The target is a DUF4242 domain-containing protein from Mycolicibacterium.

Target sequence: MSNTALGDSCYLVEWYRREVTARPLDETVAKLDSAIEAMRAEGSAVRLLVALTARSDQVLYSVFAASSPDAVRQACERAGLPVERLTAGIEISHDMRAVSQ

Starting nanobody, numbered sequentially along the chain: QVQLQESGGGLEQPGGSLRLSCATSGVILNAFLLGWYRQAPGKQRELVATFIMGRFIIYADFVEGRFTISRDNAKNTVYLQMNGLRPEDTAVYYCHAAVPNGGGDDLTTYWGQGTQVTVSS

Structure prediction before any mutation:
């Protein structure tokens, strides 16, 4: 990891509203990808790492890598998917993955 | 099939500590999420802390550095160390895993039975 580390921070976004969770995941991912590409063309560093649905719990999860939570919120807004829950996280170092706290 | 069993809840004073354990059985190495949610009476279940894809740790904002998630892969156990407990932390705490179900974009979720944490006011 360099000193100018990319958005090493990750962001978990959760959507619970039925109008989001009931839609085909492919459609939702396409909207997010389109927003992210537009933002990247404007110089914003946002990437969608994964999106997965837990249908039994009626929740859509997405994980983003980004420089700030505002960038994630903006991508979601542009995609027509206002964030419901956004939680910032950090990438586990190699040493942390091997060690119990 | 995956089974999750929590322990370590109880009654504590404000400022006190508790350590929750979740014994897991089954295949959790490829879990998308593995961690803890909580639910207080009359409230929605909410994320407390989780590992994501084995690469990231997430803590909810309300944790404010007071809780630490960890795991012991040899024992198939996930822990939540809870320090600086507050009355607002009173809830049932659930161990949670979300595992890809092989077909692509969907998850199978597993929940423990829950362990009660009560912090007196």
């Amino acid at each position: 990891m360099s000193n100018t580390a990319l958005g090493d921070s990750c962001y978990l976004v959760e959507w619970y509203r039925r109008e989001v969770t009931a839609r085909p995941l492919d459609e939702t991912v396409a909207k997010l990808d389109s927003a992210i590409e537009a933002m990247r063309a404007e110089g914003s560093a946002v990437r969608l790492l994964v999106a997965l649905t837990a249908r039994s719990d009626q929740v859509l999860y997405s994980v983003f890598a980004a420089s700030s939570p505002d960038a994630v919120r903006q991508a979601c807004e542009r995609a027509g998917l206002p964030v419901e829950r956004l939680t910032a996280g950090i990438e586990i170092s190699h040493d942390m993955r091997a060690v119990s706290q | 099939q995956v089974q999750l069993q929590e322990s370590g809840g109880g009654l504590e004073q404000p400022g006190g500590s508790l350590r929750l354990s979740c014994a897991t059985s089954g295949v959790i190495l490829n879990a998308f999420l593995l961690g803890w949610y909580r639910q207080a009476p009359g409230k929605q279940r909410e994320l407390v802390a989780t590992f994501i894809m084995g690469r990231f740790i997430i803590y909810a904002d309300f944790v404010e550095g007071r809780f630490t998630i960890s795991r012991d892969n040899a024992k198939n156990t996930v822990y939540l160390q809870m320090n600086g407990l507050r009355p607002e932390d009173t809830a049932v705490y659930y161990c949670h895993a979300a595992v890809p179900n092989g077909g692509g974009d969907d998850l199978t979720t597993y929940w423990g039975q829950g362990t009660q944490v009560t912090v007196s006011s």

All structures and binding outcomes here are in silico predictions, not measurements.

## Mutant 1: F32V/I57R/Y59F

F32V/I57R/Y59F underperformed the starting template in silico. In the template, binder F32 in CDR1 lay against target V50, L52, Y61 and V63. Binder I57 in CDR2 paired its backbone with target I90 and leaned on I92, while binder Y59 only grazed the target. The mutant could not be placed reliably. Shrinking F32 or putting a charge beside target I92 might each have hurt, but the effects could not be separated.

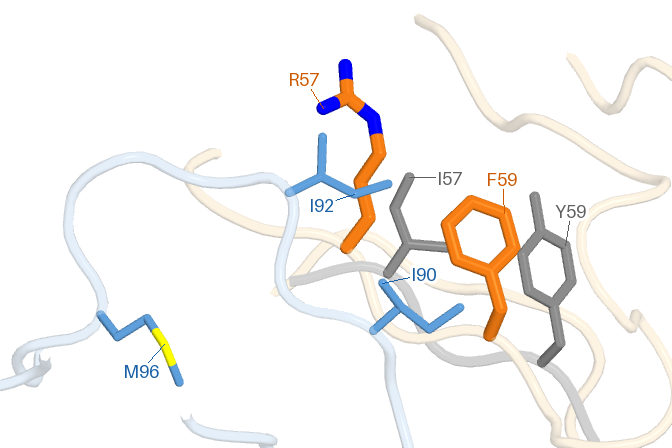
I57R and Y59F near target I90, I92 and M96, with old side chains in gray, new ones in orange and target residues in blue. Dashes in these pictures mark polar contacts in a single prediction; the text goes by what most predictions agree on, which may be fewer bonds.

## Mutant 2: L107M

With L107M, the nanobody underperformed the template in silico. In CDR3, methionine reached the same target residues as leucine, L52, T53, A54 and Y61, and kept the backbone hydrogen bond to T53. Nearby binder D105, however, lost its own backbone bond to target T53. The branched, less flexible leucine may have held the loop in better register with the target strand.

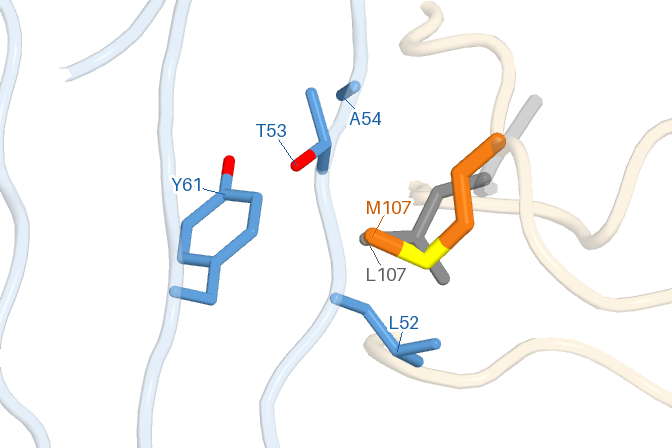
L107M beside target L52, T53, A54 and Y61.

## Mutant 3: M53F/R55V/D105N

M53F/R55V/D105N outperformed the starting design in silico and became the template. Binder D105 had sat close to the like charge of target D26. Asparagine removed that pairing, kept the contact with target L25 and the backbone bond to T53, and added packing against L52 and a hydrogen bond to the A51 backbone.

In CDR2, F53 met target V50 as methionine had, while V55 only brushed target I92, where arginine had made a backbone bond. Binder F32 also lost touch with target V50. The contacts made D105N the likeliest source of the gain, though it was never tested alone.

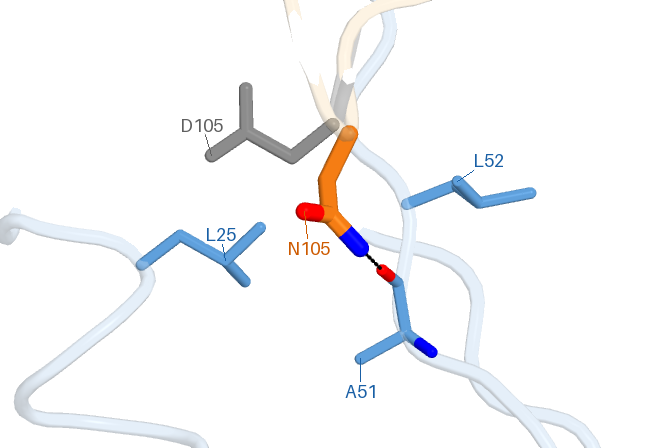
D105N with target L25, A51 and L52.

## Mutant 4: G54Y

The CDR2 substitution G54Y underperformed the template in silico. Neither glycine nor tyrosine made a lasting contact with the target, and the only other change was that binder I52 reached target V63. The contacts did not explain the result, although glycine may allow a loop conformation that tyrosine adopts less easily.

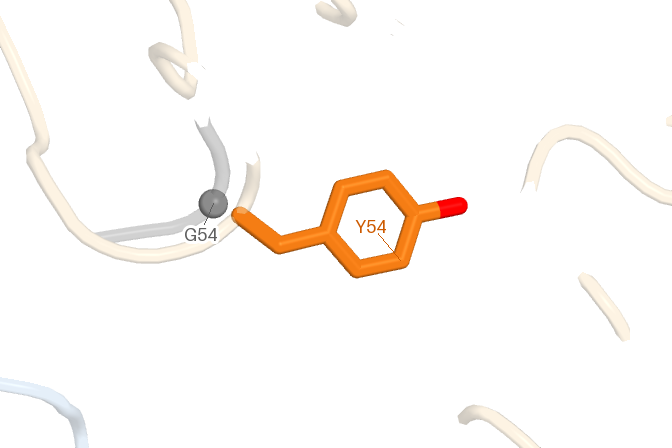
G54Y, with no target residue near enough to be drawn.

## Mutant 5: I52T/H96I/D106R

I52T/H96I/D106R underperformed the template by a wide margin in silico. Binder I52 had lightly touched target L12 and V63, binder H96 had skimmed target D57 and Y61, and binder D106 had formed a salt bridge with target R55. No dependable complex emerged for the mutant. Turning that bridge into two facing arginines was an obvious suspect, but a polar threonine beside hydrophobic residues, or the loss of histidine, could also have contributed.

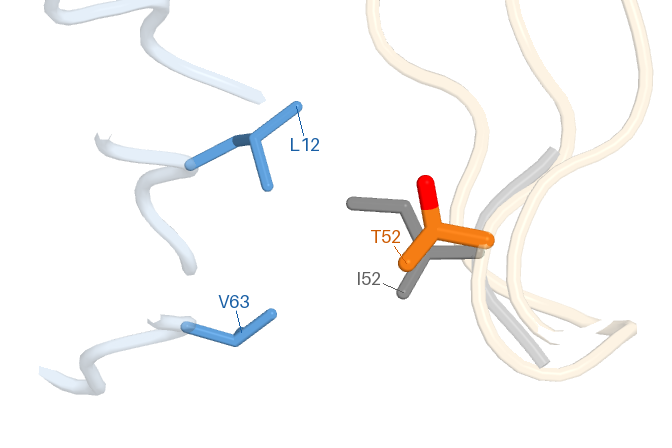
I52T laid onto the template's pose, next to target L12 and V63.

## Mutant 6: L33V/I58Q

In silico, L33V/I58Q greatly underperformed the template. Binder L33 had rested on target Y61, and binder I58 on target L12 and T87. The mutant's placement was too uncertain to read contacts from. Valine may have been too short to reach the tyrosine, and glutamine would have brought an amide up to a nonpolar leucine, but neither was tested separately.

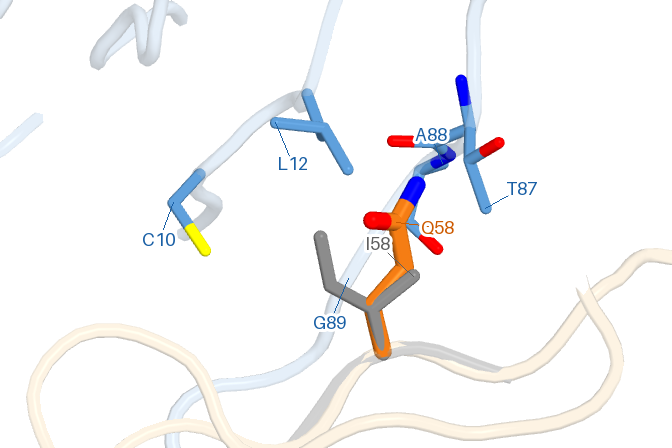
I58Q laid onto the template's pose, among target C10, L12, T87, A88 and G89.

## Mutant 7: F32I

F32I on its own substantially underperformed the template in silico. The phenylalanine ring had spanned target L52, Y61 and V63, whereas isoleucine reached only L52. In CDR3, L107 also came away from its packing against target T53 and A54, and new contacts from binder I52, I58 and D106 did not compensate. Hydrophobicity alone thus seemed insufficient at position 32, where covering this patch of target strands probably took the breadth of a ring.

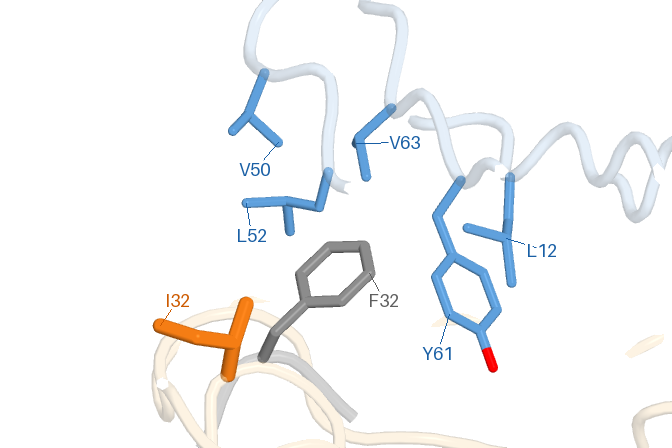
F32I facing target L12, V50, L52, Y61 and V63.

## Mutant 8: D106E/T109L

The CDR3 pair D106E/T109L outperformed the template in silico and was carried forward. Binder D106 had been salt-bridged to target R55, and in this model the longer glutamate instead lay against target T53 and R55. Binder T109 had hydrogen-bonded to target S56 and D57, and leucine exchanged those bonds for broader packing across target A54, D57 and Y61.

The gain came despite the loss of binder W111's hydrogen bond to target D57, and of packing by binder F53 on target V50 and binder L107 on target A54. Covering more nonpolar surface plausibly outweighed these losses, though the share of each substitution remained unknown.

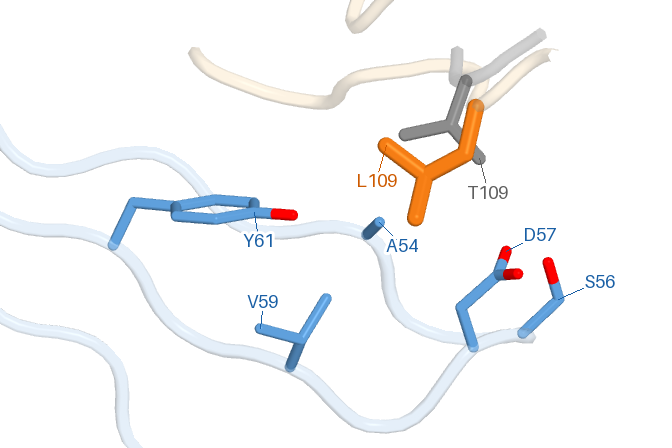
T109L among target A54, S56, D57, V59 and Y61.

## Mutant 9: L107S

L107S underperformed the new template heavily in silico. Serine preserved the backbone bond to target T53 but gave up leucine's packing against target L52, T53 and Y61, and binder N105 lost its hydrogen bond to the target A51 backbone. Backbone pairing was apparently not enough here without a hydrophobic side chain to seat the loop.

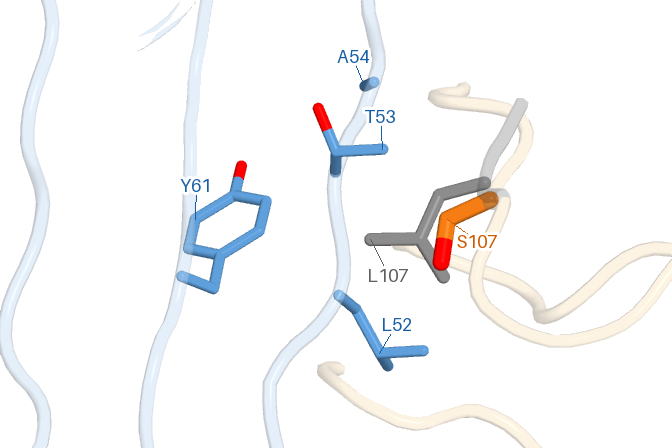
L107S with target L52, T53, A54 and Y61.

## Mutant 10: I58A

I58A outperformed the template by a wide margin in silico and replaced it. Isoleucine had pressed against target L12, T87 and G89, while alanine only skimmed T87, A88 and G89. Other binder residues gained contacts: F32 with target L12, F51 with target I92 and F53 with target V50. A hydrogen bond between binder R45 and target R85 was lost. The bulky isoleucine may have acted as a spacer, so that trimming it let the surrounding aromatic rings settle onto the target.

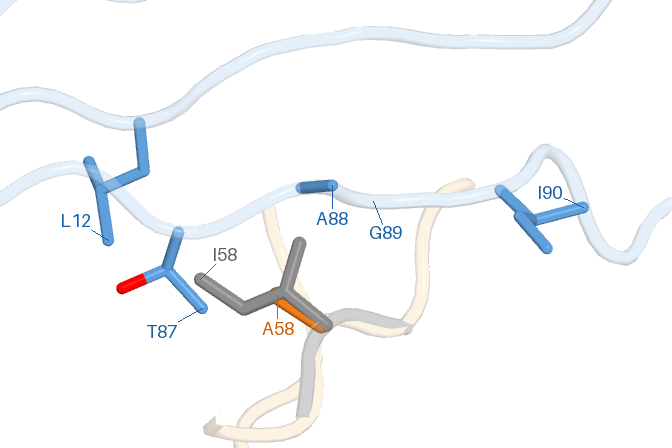
I58A opposite target L12 and T87 through I90.

## Mutant 11: F53Y/V55I/L107R

Combining F53Y/V55I/L107R gave a mutant that greatly underperformed the template in silico. Binder F53 had touched target V50, binder V55 had shared a backbone bond with target I92, and binder L107 had covered target L52, T53 and Y61. The mutant found no well-defined binding mode. Given the results with methionine and serine, a charged arginine in the largely nonpolar site of L107 was the likeliest cause, although the CDR2 substitutions could not be cleared.

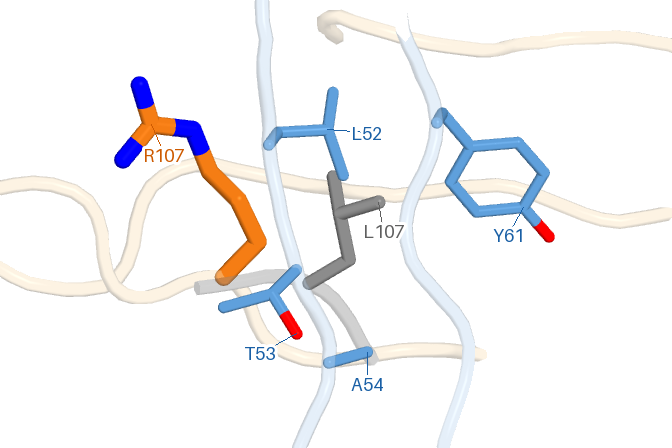
L107R against target L52, T53, A54 and Y61.

## Mutant 12: L33Y

The single substitution L33Y markedly underperformed the template in silico. Leucine had fitted against target L12 and Y61, and with tyrosine the nanobody could no longer be positioned with confidence. The longer, rigid ring and its hydroxyl probably did not fit the space that leucine occupied.

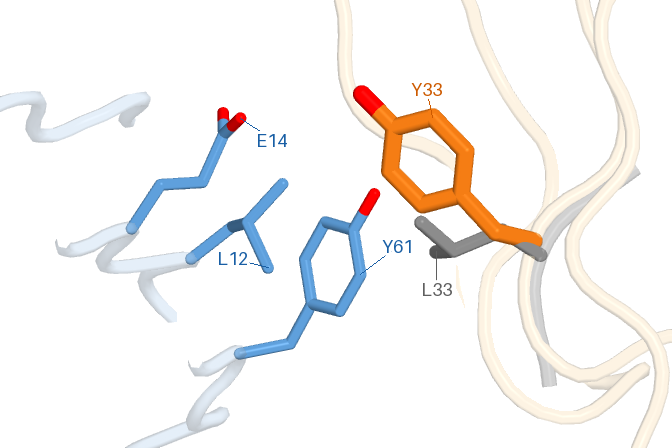
L33Y near target L12, E14 and Y61.

## Mutant 13: L33Y/E106Q/L109G

In silico, L33Y/E106Q/L109G severely underperformed the template. In the template, binder E106 lay against target T53 and R55, and held R55 through both a salt bridge and a hydrogen bond to its backbone. Binder L109 covered target A54 and D57. Glutamine removed the charge and glycine the side chain, but no reliable structure showed the consequences. Since L33Y alone had already caused a large drop, this mutant said little about the other two substitutions.

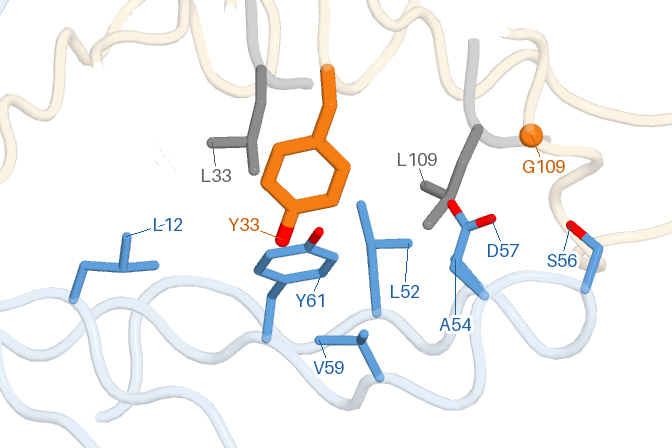
L33Y and L109G with surrounding target residues, including L12, A54, D57 and Y61.

## Mutant 14: V55M/E106Q/L109F

V55M/E106Q/L109F underperformed the template considerably in silico. Binder M55 retained the backbone bond to target I92, and binder F109 extended the packing on target A54 and D57 to V59 and Y61. Binder Q106, however, only grazed target T53 and R55, with both the salt bridge and the hydrogen bond gone. Elsewhere, binder Y37 gained a hydrogen bond to target Y61, and binder F32 left target L12.

Losing the charge pair was the simplest explanation, though the larger ring at 109 might also have shifted its neighbours.

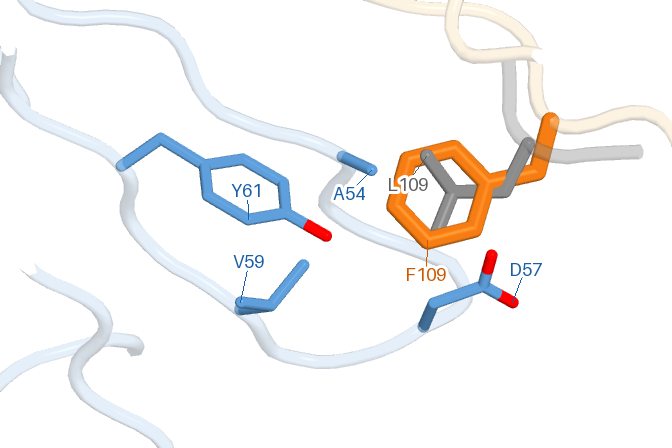
L109F beside target A54, D57, V59 and Y61.

## Mutant 15: F56I

F56I roughly matched the template in silico and was not kept. Phenylalanine had contacted target C10, I90 and E91, and isoleucine kept C10 and I90 while trading E91 for G89. Unlike position 32, this CDR2 site seemed to accept an aliphatic side chain as readily as an aromatic one.

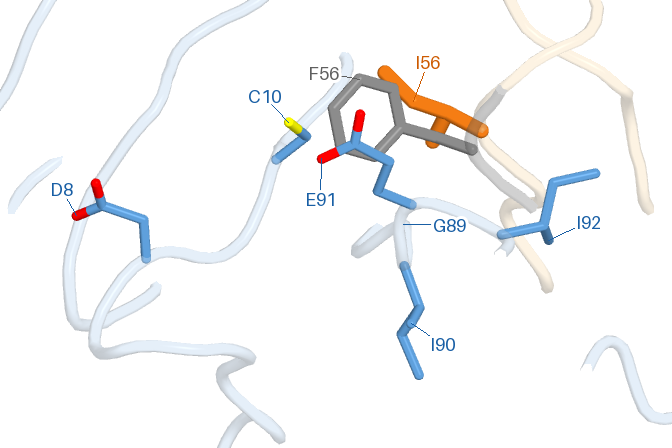
F56I near target D8, C10 and G89 through I92.

## Mutant 16: F32V/V55L/I57W

With F32V/V55L/I57W, the nanobody greatly underperformed the template in silico. Binder F32 had bridged target L12, L52, Y61 and V63, while binder V55 and I57 paired their backbones with target I92 and I90, respectively. The mutant yielded no trustworthy complex. The earlier F32I result suggested that losing the ring could have been enough, and tryptophan may also have crowded the backbone pairing.

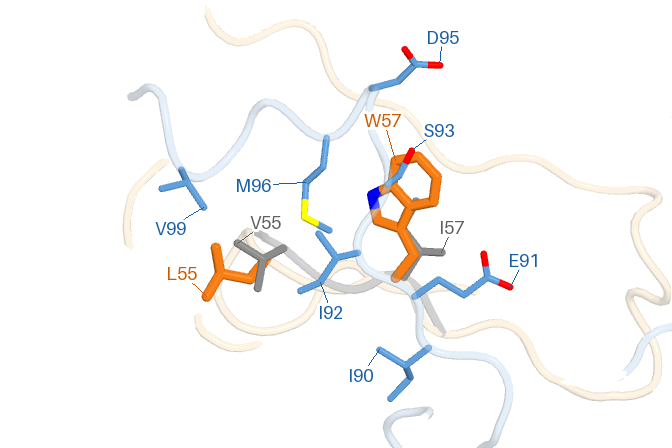
I57W and V55L alongside target residues including I90, E91, I92 and M96.

## The best design

The best design was mutant 10, which carried M53F/R55V/I58A/D105N/D106E/T109L. It far outperformed the starting nanobody in silico, and its interface was predicted with confidence.

Final sequence: QVQLQESGGGLEQPGGSLRLSCATSGVILNAFLLGWYRQAPGKQRELVATFIFGVFIAYADFVEGRFTISRDNAKNTVYLQMNGLRPEDTAVYYCHAAVPNGGGNELTLYWGQGTQVTVSS

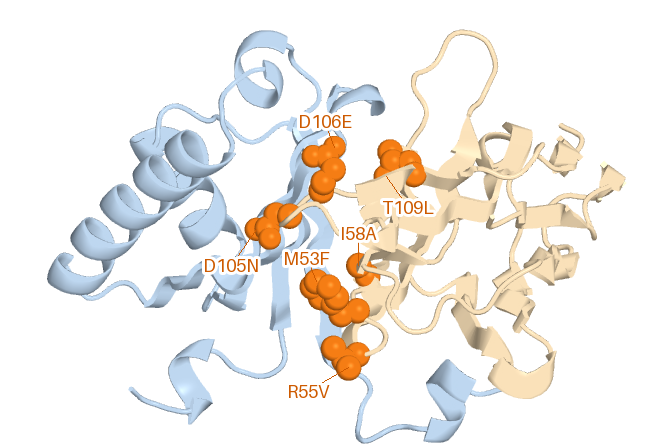
The final complex, with the target in pale blue, the binder in pale orange and side chains that differ from the start as orange spheres.

## What this target wants from a binder

The predictions favored close hydrophobic cover of target L12, L52, Y61 and V63, supplied by an aromatic ring at binder position 32 and leucines at 33 and 107. Every mutant that altered one of these three underperformed, even the conservative L107M.

They also favored backbone pairing on either side of this patch, with binder 105 and 107 against target T53, and binder 55 and 57 against target I92 and I90. In CDR3, the preferred combination was a neutral amide at 105 near target D26, a glutamate at 106 facing target R55, and a leucine at 109 over target A54 and D57, although none was tested alone. In CDR2, a small alanine was strongly preferred to isoleucine at 58, glycine was preferred to tyrosine at 54, and either phenylalanine or isoleucine served at 56.

The predictions argued against removing the ring at binder position 32, placing tyrosine at 33 or making 107 polar and, less directly, against neutralizing or reversing the charge at 106.